Reading the interface between a nanobody and YqfC

The target was YqfC, a sporulation protein from Bacillota, or possibly one domain of it.

Target sequence: MLEKLSGALELPQDVVLDLSRVILVGRLQLQVENHKGVIEFSPSRIRIATAHGEVIVTGTRLFISAIYEHEVLVSGQIDGLQLL

The binder was a nanobody of 116 residues, with the starting sequence: EVQLVESGGGLVQAGGSLRLFCAASGFTFSGYNMAWLRQAPGKRREWVALILISGNTAYADSVKDRFTISRDNAKNTVSLQMNSLKPEDTAIYFCARWRRGEDILWGQGTQVTVSS

Structure prediction before any mutation:
């Protein structure tokens, strides 16, 4: 009974794990959905908190083009992306 | 209990100035990043200015050189000086705090109305 009920209540992985979605458009823009705030920024490096870690963007002339309640947009020349 | 309470909103003529305040309580204020965001009618809540624990600041392009964010760790406040106000600045202004490992906390907001 209990085992069958728990199997029938499958949830999408991103809902269960509070995951962020990272969308890179070429090397020009990075979108981070479900972010937990910007924790560092400079023209060469931007760090964005997530529920389980950080998204670290490296590059040249980086800037934050927008922050909304559930997404952050980073623009500039993006050279690297690290997930911690 | 953790609280953020915004004040200082009101009605002001275009070209005028206004200073918003956010009083923080229930947490170690100096350990958190702070921001002001705003929500205009029919739009998403968007960032206006932020000030990190380091003191590093950033501003949305639409308010750069007109608005100044500052924090007073001794008084547990963050403020927003708004100069050269435009009707487009009309919105509910929200204070927010965050740090690594914690969800973002929002205040209730204060209304700013800029008349032409």
């Amino acid at each position: 009974m209990l085992e069958k009920l728990s199997g029938a209540l499958e949830l999408p992985q991103d809902v269960v794990l509070d995951l962020s979605r990272v969308i890179l458009v070429g090397r020009l823009q990075l979108q981070v959905e479900n972010h937990k705030g910007v924790i560092e920024f400079s023209p060469s490096r931007i760090r964005i908190a997530t529920a389980h870690g950080e998204v670290i963007v490296t590059g040249t002339r980086l800037f934050i083009s927008a922050i909304y309640e559930h997404e952050v947009l980073v623009s500039g020349q993006i050279d690297g992306l690290q997930l911690l | 209990e953790v609280q953020l309470v915004e004040s200082g909103g009101g009605l002001v003529q275009a070209g005028g100035s206004l200073r918003l305040f956010c009083a923080a309580s229930g947490f170690t204020f100096s350990g958190y990043n702070m921001a002001w965001l705003r929500q205009a009618p029919g739009k998403r809540r968007e960032w206006v200015a932020l000030i990190l624990i380091s003191g590093n600041t950033a501003y949305a392009d639409s308010v750069k050189d007109r608005f100044t964010i500052s924090r007073d760790n001794a008084k547990n406040t963050v403020s927003l000086q708004m100069n050269s106000l435009k009707p487009e600045d009309t919105a509910i202004y929200f204070c927010a705090r965050w740090r690594r490992g914690e969800d973002i906390l929002w205040g209730q907001g204060t209304q700013v109305t800029v008349s032409s």

Numbering here runs sequentially along each chain and follows no antibody scheme. The site on YqfC included a stretch from His35 to Phe41, strand residues such as Arg47, Ala49, Glu54 and Ile67, and nearby Asp18, Tyr68 and Glu69. The nanobody met it with its CDR2 and CDR3 loops and part of its framework. Every structure and every shift in binding came from computation, and none was measured.

Each variant carried replacements in the binder and was compared with the reference, the best design up to that point. At first this was the starting design.

The first variant had glycine in place of Trp98 and leucine in place of Arg100, both in CDR3. Trp98 had packed against target Gly37 and Val38 and hydrogen-bonded to the Val38 backbone. Arg100 had formed a salt bridge with target Glu54, while lying near the like-charged Arg47. With these replacements, predicted affinity fell sharply. No reliable binding pose emerged. Glycine offers none of the surface of an indole ring, which may explain the loss, although the two changes could not be separated.

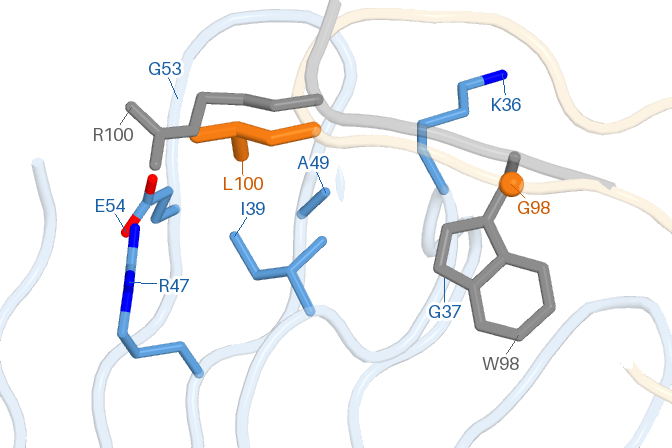
Gly98 and Leu100 laid onto the reference pose near target Gly37, Ile39 and Glu54, with old side chains gray, new ones orange and target residues blue. Dashes in these pictures mark polar contacts in a single prediction; only those that persist from model to model count as bonds in the text.

Next came asparagine in place of both Trp98 and Arg100, the contacts for target Val38 and Glu54. Following these replacements, the modelled complex was much less stable, and its geometry was uncertain. Asparagine can donate a hydrogen bond, but is probably too small and polar to cover what tryptophan covered.

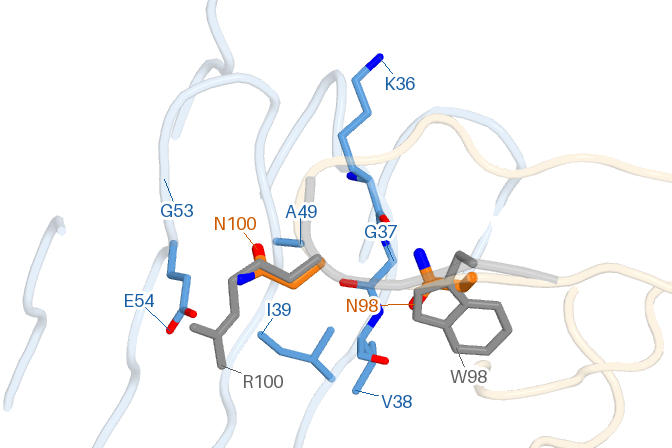
Asn98 and Asn100 on the reference pose, near target Val38, Ile39 and Glu54.

Another variant put tyrosine in place of both Asn56 and Asp103. Asn56, in CDR2, had rested on target Phe41 and hydrogen-bonded to its backbone. Asp103, in CDR3, had formed a salt bridge with target Lys36, close to the acidic Asp18. With the tyrosines in place, the binder was predicted to fall far short of the reference. It had no dependable pose, perhaps because bulky rings could not reproduce these short polar interactions.

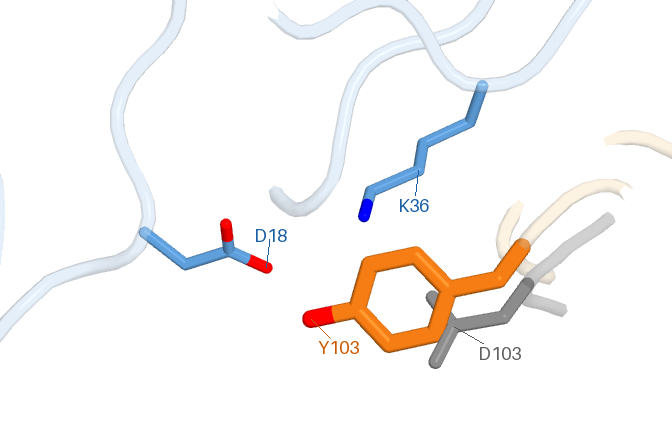
Tyr103 on the reference pose, near target Asp18 and Lys36.

Histidine in place of Asn33 was paired with valine in place of Ala58. Asn33, in CDR1, had only grazed target Val38 and Ile39, while Ala58, in CDR2, had lain against Phe41. The binder carrying this pair performed far worse in the prediction and could not be placed with confidence. The modest original contacts did not explain so large a loss.

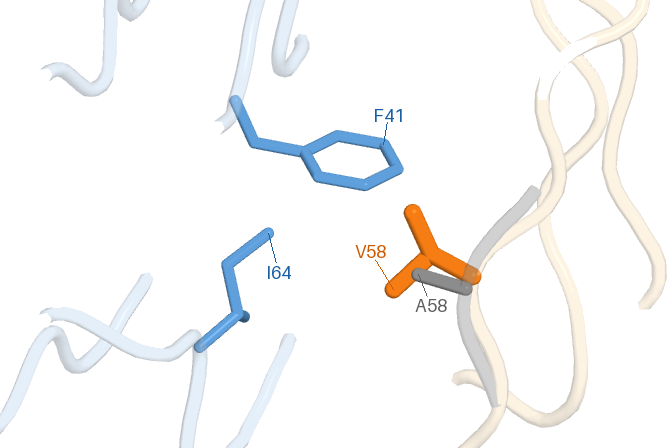
Val58 on the reference pose, near target Phe41 and Ile64.

Glycine in place of Thr57 came with serine in place of Asp103. Thr57, in CDR2, had just brushed target Phe41, and Asp103 had paired with Lys36. With these changes, affinity was expected to drop steeply, and no clear pose was found. Serine cannot form a salt bridge, and glycine may have loosened the loop.

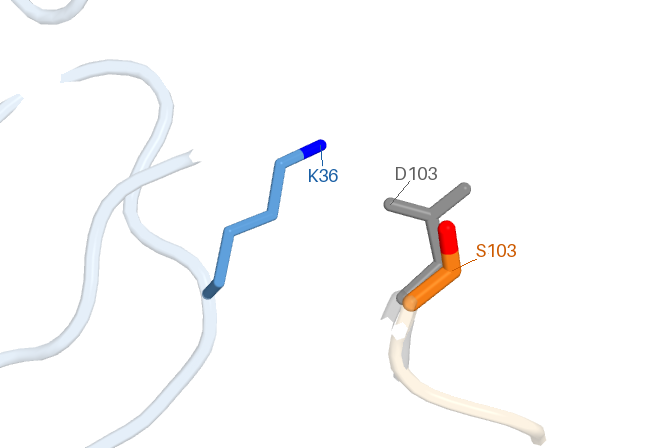
Ser103 on the reference pose, near target Lys36.

The next variant had phenylalanine in place of Leu52 and leucine in place of Arg100. Leu52, in CDR2, had packed against target Glu40 and Phe41, and Arg100 against Glu54. Afterwards the computed complex was far less stable and had no well-defined arrangement. Phenylalanine kept position 52 hydrophobic, but its broad, rigid ring may have fitted poorly there.

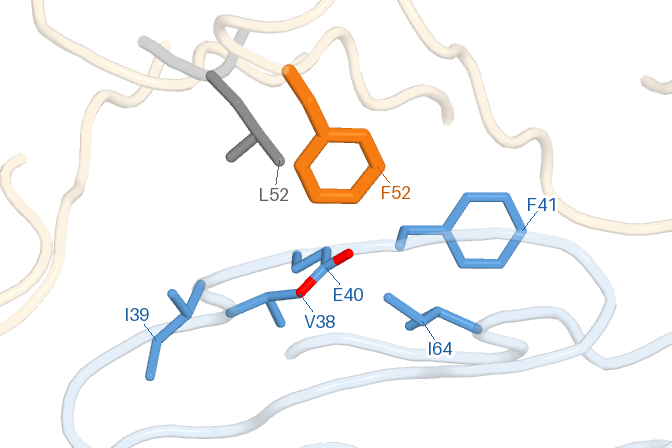
Phe52 near target Ile39, Glu40 and Phe41.

Lysine in place of Leu52, the neighbour of target Glu40 and Phe41, was then combined with asparagine in place of Arg100, the partner of Glu54. This binder appeared in the model to trail the reference badly, with no trustworthy pose. A lysine beside Glu40 looks attractive on paper, but it may have traded useful packing for a charge that was costly to bury.

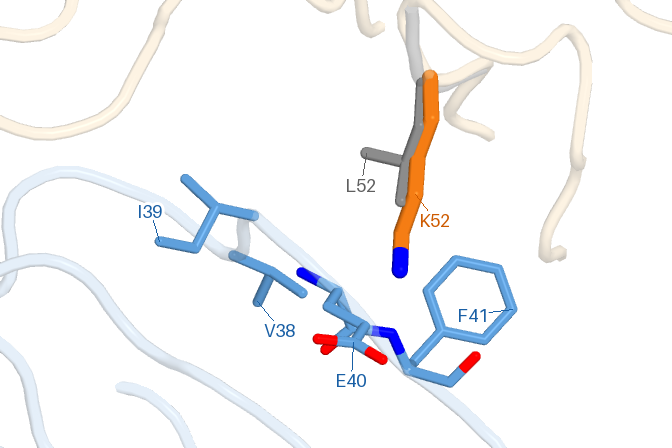
Lys52 on the reference pose, near target Ile39, Glu40 and Phe41.

Isoleucine in place of Leu52 came with arginine in place of Thr57, changing both a close and a glancing contact with target Phe41. The binder carrying them underperformed the reference in predicted binding. Ile52 packed against target Ile39 and Phe41 but no longer Glu40, and Arg57 scarcely reached Phe41. Either the shifted branch of isoleucine or the added positive charge could have been responsible.

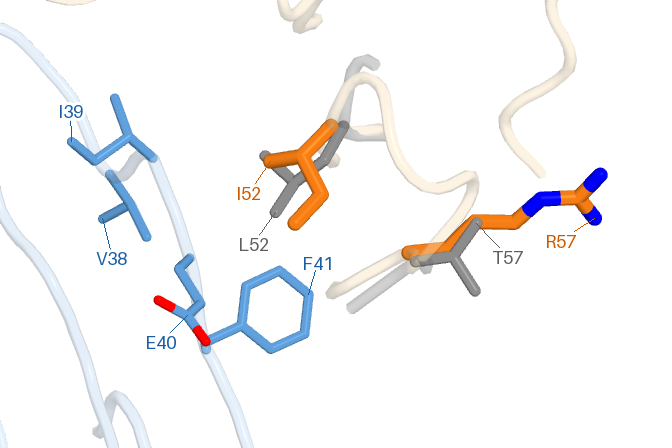
Ile52 and Arg57 near target Ile39, Glu40 and Phe41.

Tyrosine in place of Leu52 and methionine in place of Ala58 altered two side chains that had packed on target Phe41. Predicted affinity decreased greatly, and the pose was unresolved. Enlarging both at once may have crowded the same target ring.

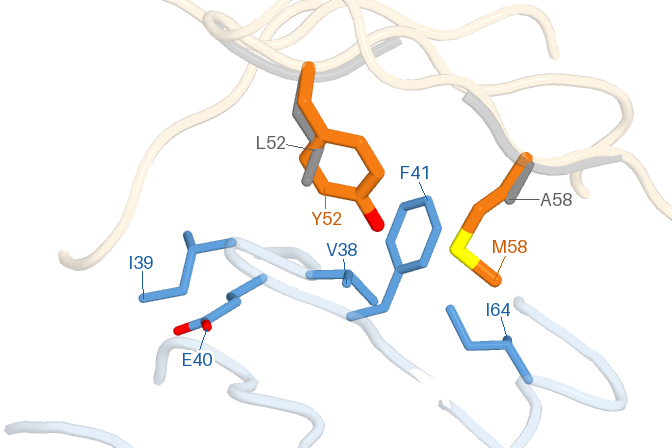
Tyr52 and Met58 on the reference pose, near target Glu40, Phe41 and Ile64.

Back in CDR3, tyrosine in place of Trp98 and threonine in place of Asp103 changed the contacts with target Gly37, Val38 and Lys36. The resulting complex was modelled as much less stable, without a convincing pose. Tyrosine is aromatic but places its hydrogen-bond donor differently from tryptophan, and threonine lacks a charge for Lys36. Either could have mattered.

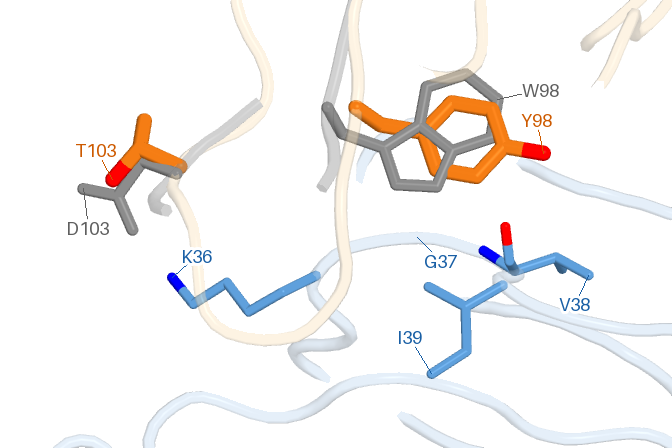
Tyr98 and Thr103 on the reference pose, near target Lys36, Gly37 and Val38.

Aspartate in place of Thr57 was tried with asparagine in place of Ala58. The threonine had skimmed target Phe41, and the alanine had packed against it. With this pair in place, the binder was predicted to outbind the reference, and it became the new reference. Asp57 still hardly met Phe41, Asn58 packed against it, and binder Leu52 gained contact with target Ile39. CDR2 may have settled more closely onto the target, though neither replacement could be credited alone.

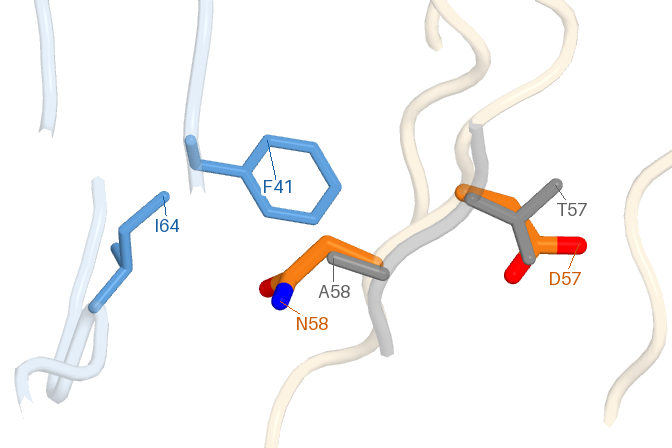
Asp57 and Asn58 near target Phe41 and Ile64.

On that background came valine in place of Asn33, which had lightly touched target Val38 and Ile39, and lysine in place of Asp103, the partner of Lys36. This binder fell far below the reference in computed binding and lacked a credible pose. Reversing the charge plausibly created repulsion from Lys36 that nearby target Asp18 could not offset.

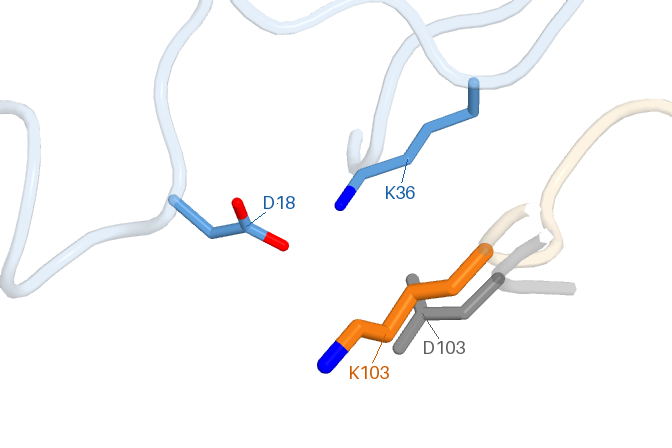
Lys103 on the reference pose, near target Asp18 and Lys36.

Arginine in place of Leu52 was paired with asparagine in place of Arg100. Leu52 now spanned target Ile39, Glu40 and Phe41, and Arg100 touched Ile39 as well as Glu54. With these replacements, expected affinity dropped heavily, and no pose stood out. As with lysine, a long charged chain at 52 probably suited this largely nonpolar patch poorly.

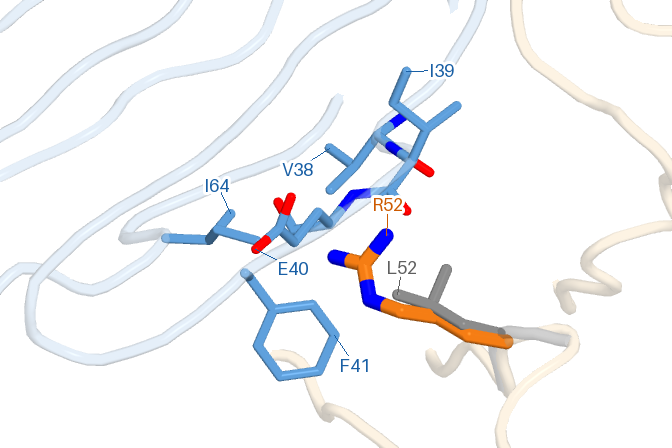
Arg52 on the reference pose, near target Ile39, Glu40 and Phe41.

Alanine in place of Asn58, which had packed on target Phe41, came with valine in place of Arg100, which had reached Ile39 and Glu54. Following these changes, the predicted complex was far less stable. Ala58 still lay against Phe41, and Val100 kept Ile39 but lost Glu54. Valine was perhaps too short, though undoing the asparagine could also have contributed.

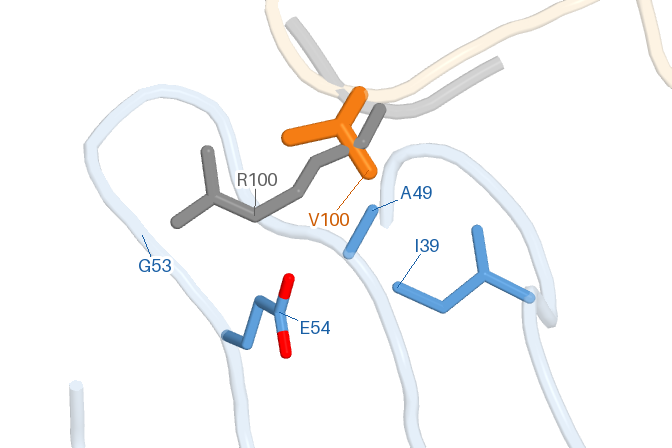
Val100 near target Ile39, Ala49 and Glu54.

Phenylalanine in place of Leu52 was then joined by arginine in place of Trp98. The old residues had covered target Ile39 to Phe41, and Gly37 and Val38, respectively. The binder was predicted to lag far behind the reference, and its placement was uncertain. Besides any crowding at 52, a flexible, charged arginine was probably a poor substitute for a flat ring near target Lys36.

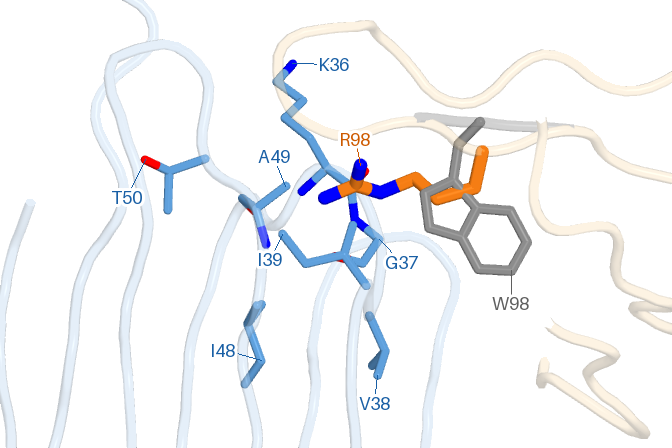
Arg98 on the reference pose, near target Lys36, Gly37 and Val38.

Histidine in place of Asn56 and valine in place of Asp57 changed the hydrogen-bond partner of the target's Phe41 backbone and its lightly touching neighbour. The binder carrying them did much worse in modelled binding, with no secure pose. Histidine may have been too bulky for the asparagine's position, and the loss of the acidic side chain may have added to the cost.

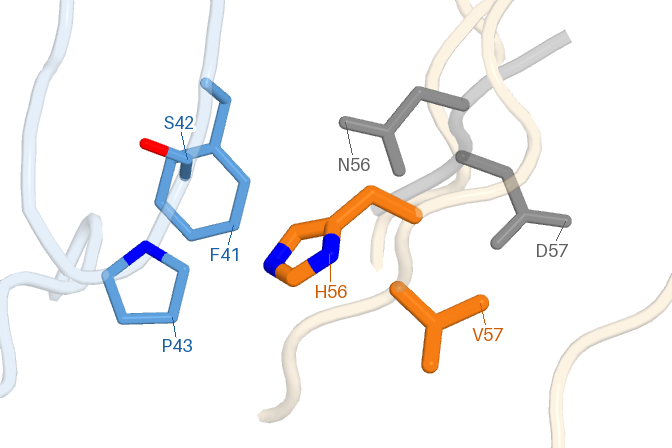
His56 and Val57 near target Phe41, Ser42 and Pro43.

Valine in place of Leu50, a CDR2 residue packed on target Phe41, accompanied leucine in place of Trp98, which had lain over Gly37 and Val38. Predicted affinity declined steeply, and the pose could not be established. Both new side chains were hydrophobic but smaller, so they may have left gaps, and leucine's side chain offered no hydrogen bond to Val38.

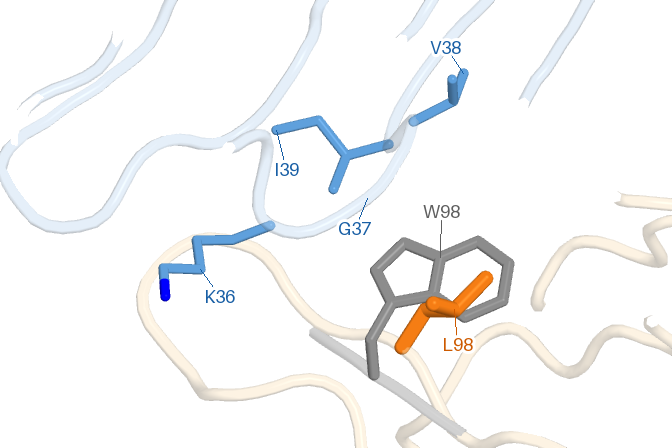
Leu98 on the reference pose, near target Gly37, Val38 and Ile39.

Glutamate in place of Asp57 was combined with leucine in place of Arg100. Asp57 had grazed target Phe41, while Arg100 had touched Ile39, paired with Glu54 and lain near Arg47. Following these replacements, the computed complex was more stable, and this variant became the reference. Glu57 remained at the fringe of Phe41, and Leu100 packed against target Ala49 and Glu54. Nonpolar packing and relief from Arg47 repulsion may have outweighed the lost salt bridge, although Glu57 could share the credit. The earlier losses with Leu100 therefore probably reflected the accompanying changes at 98 and 52.

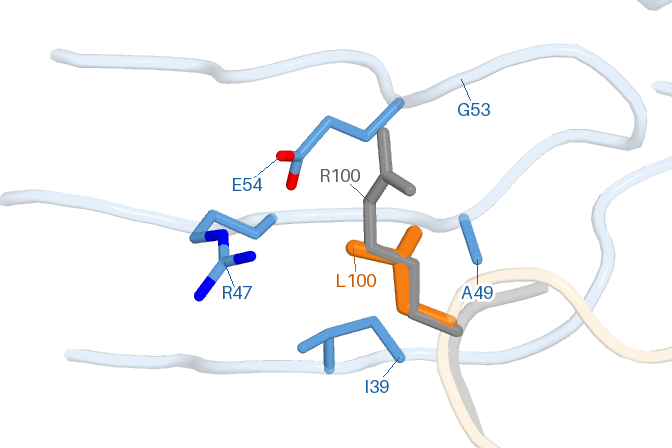
Leu100 near target Arg47, Ala49 and Glu54.

Arginine in place of Asn56 came with serine in place of Glu57. Asn56 by now packed on target Phe41 without its hydrogen bond, and Glu57 made only slight contact there. With these in place, the binder was predicted to underperform the reference by a wide margin, and no firm pose was obtained. Extra bulk at 56 or the lost negative charge at 57 may have been the cause.

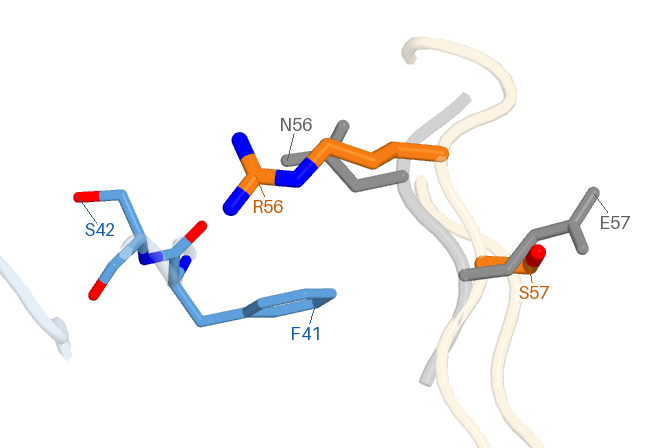
Arg56 and Ser57 on the reference pose, near target Phe41 and Ser42.

The best design overall carried Glu57, Asn58 and Leu100. It was predicted to bind far better than the starting design, though its modelled interface was only moderately certain.

Final sequence: EVQLVESGGGLVQAGGSLRLFCAASGFTFSGYNMAWLRQAPGKRREWVALILISGNENYADSVKDRFTISRDNAKNTVSLQMNSLKPEDTAIYFCARWRLGEDILWGQGTQVTVSS

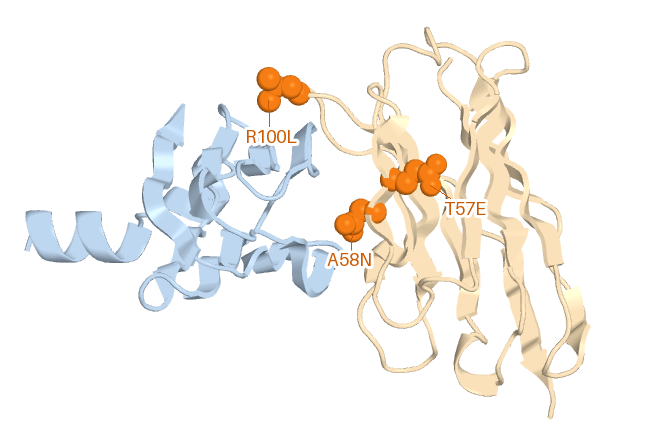
The final complex, with the target pale blue, the binder pale orange and the side chains that differ from the start as orange spheres.

What did this target want from a binder? Since replacements always came in pairs, the lessons for single positions are inferences. The predictions favored tryptophan at binder position 98, covering target Gly37 and Val38 and bonding to the backbone, and aspartate at 103, facing Lys36. Around target Phe41 they favored leucines at 50 and 52 and compact asparagines at 56 and 58. Both gains included an acidic residue at 57, which its slight contact did not explain. At 100 they favored leucine, reaching target Ala49 and Glu54.

The framework was never varied, but carried much of the final interface. Binder Arg44 and Arg45 formed salt bridges with target Glu71 and Glu69, and binder Trp47 packed on target His35, Ile67 and Tyr68 while pairing backbones with Ile67. The predictions argued against giving up Trp98 or Asp103, placing aromatic or positively charged side chains at 52, enlarging 56, or putting valine or asparagine at 100.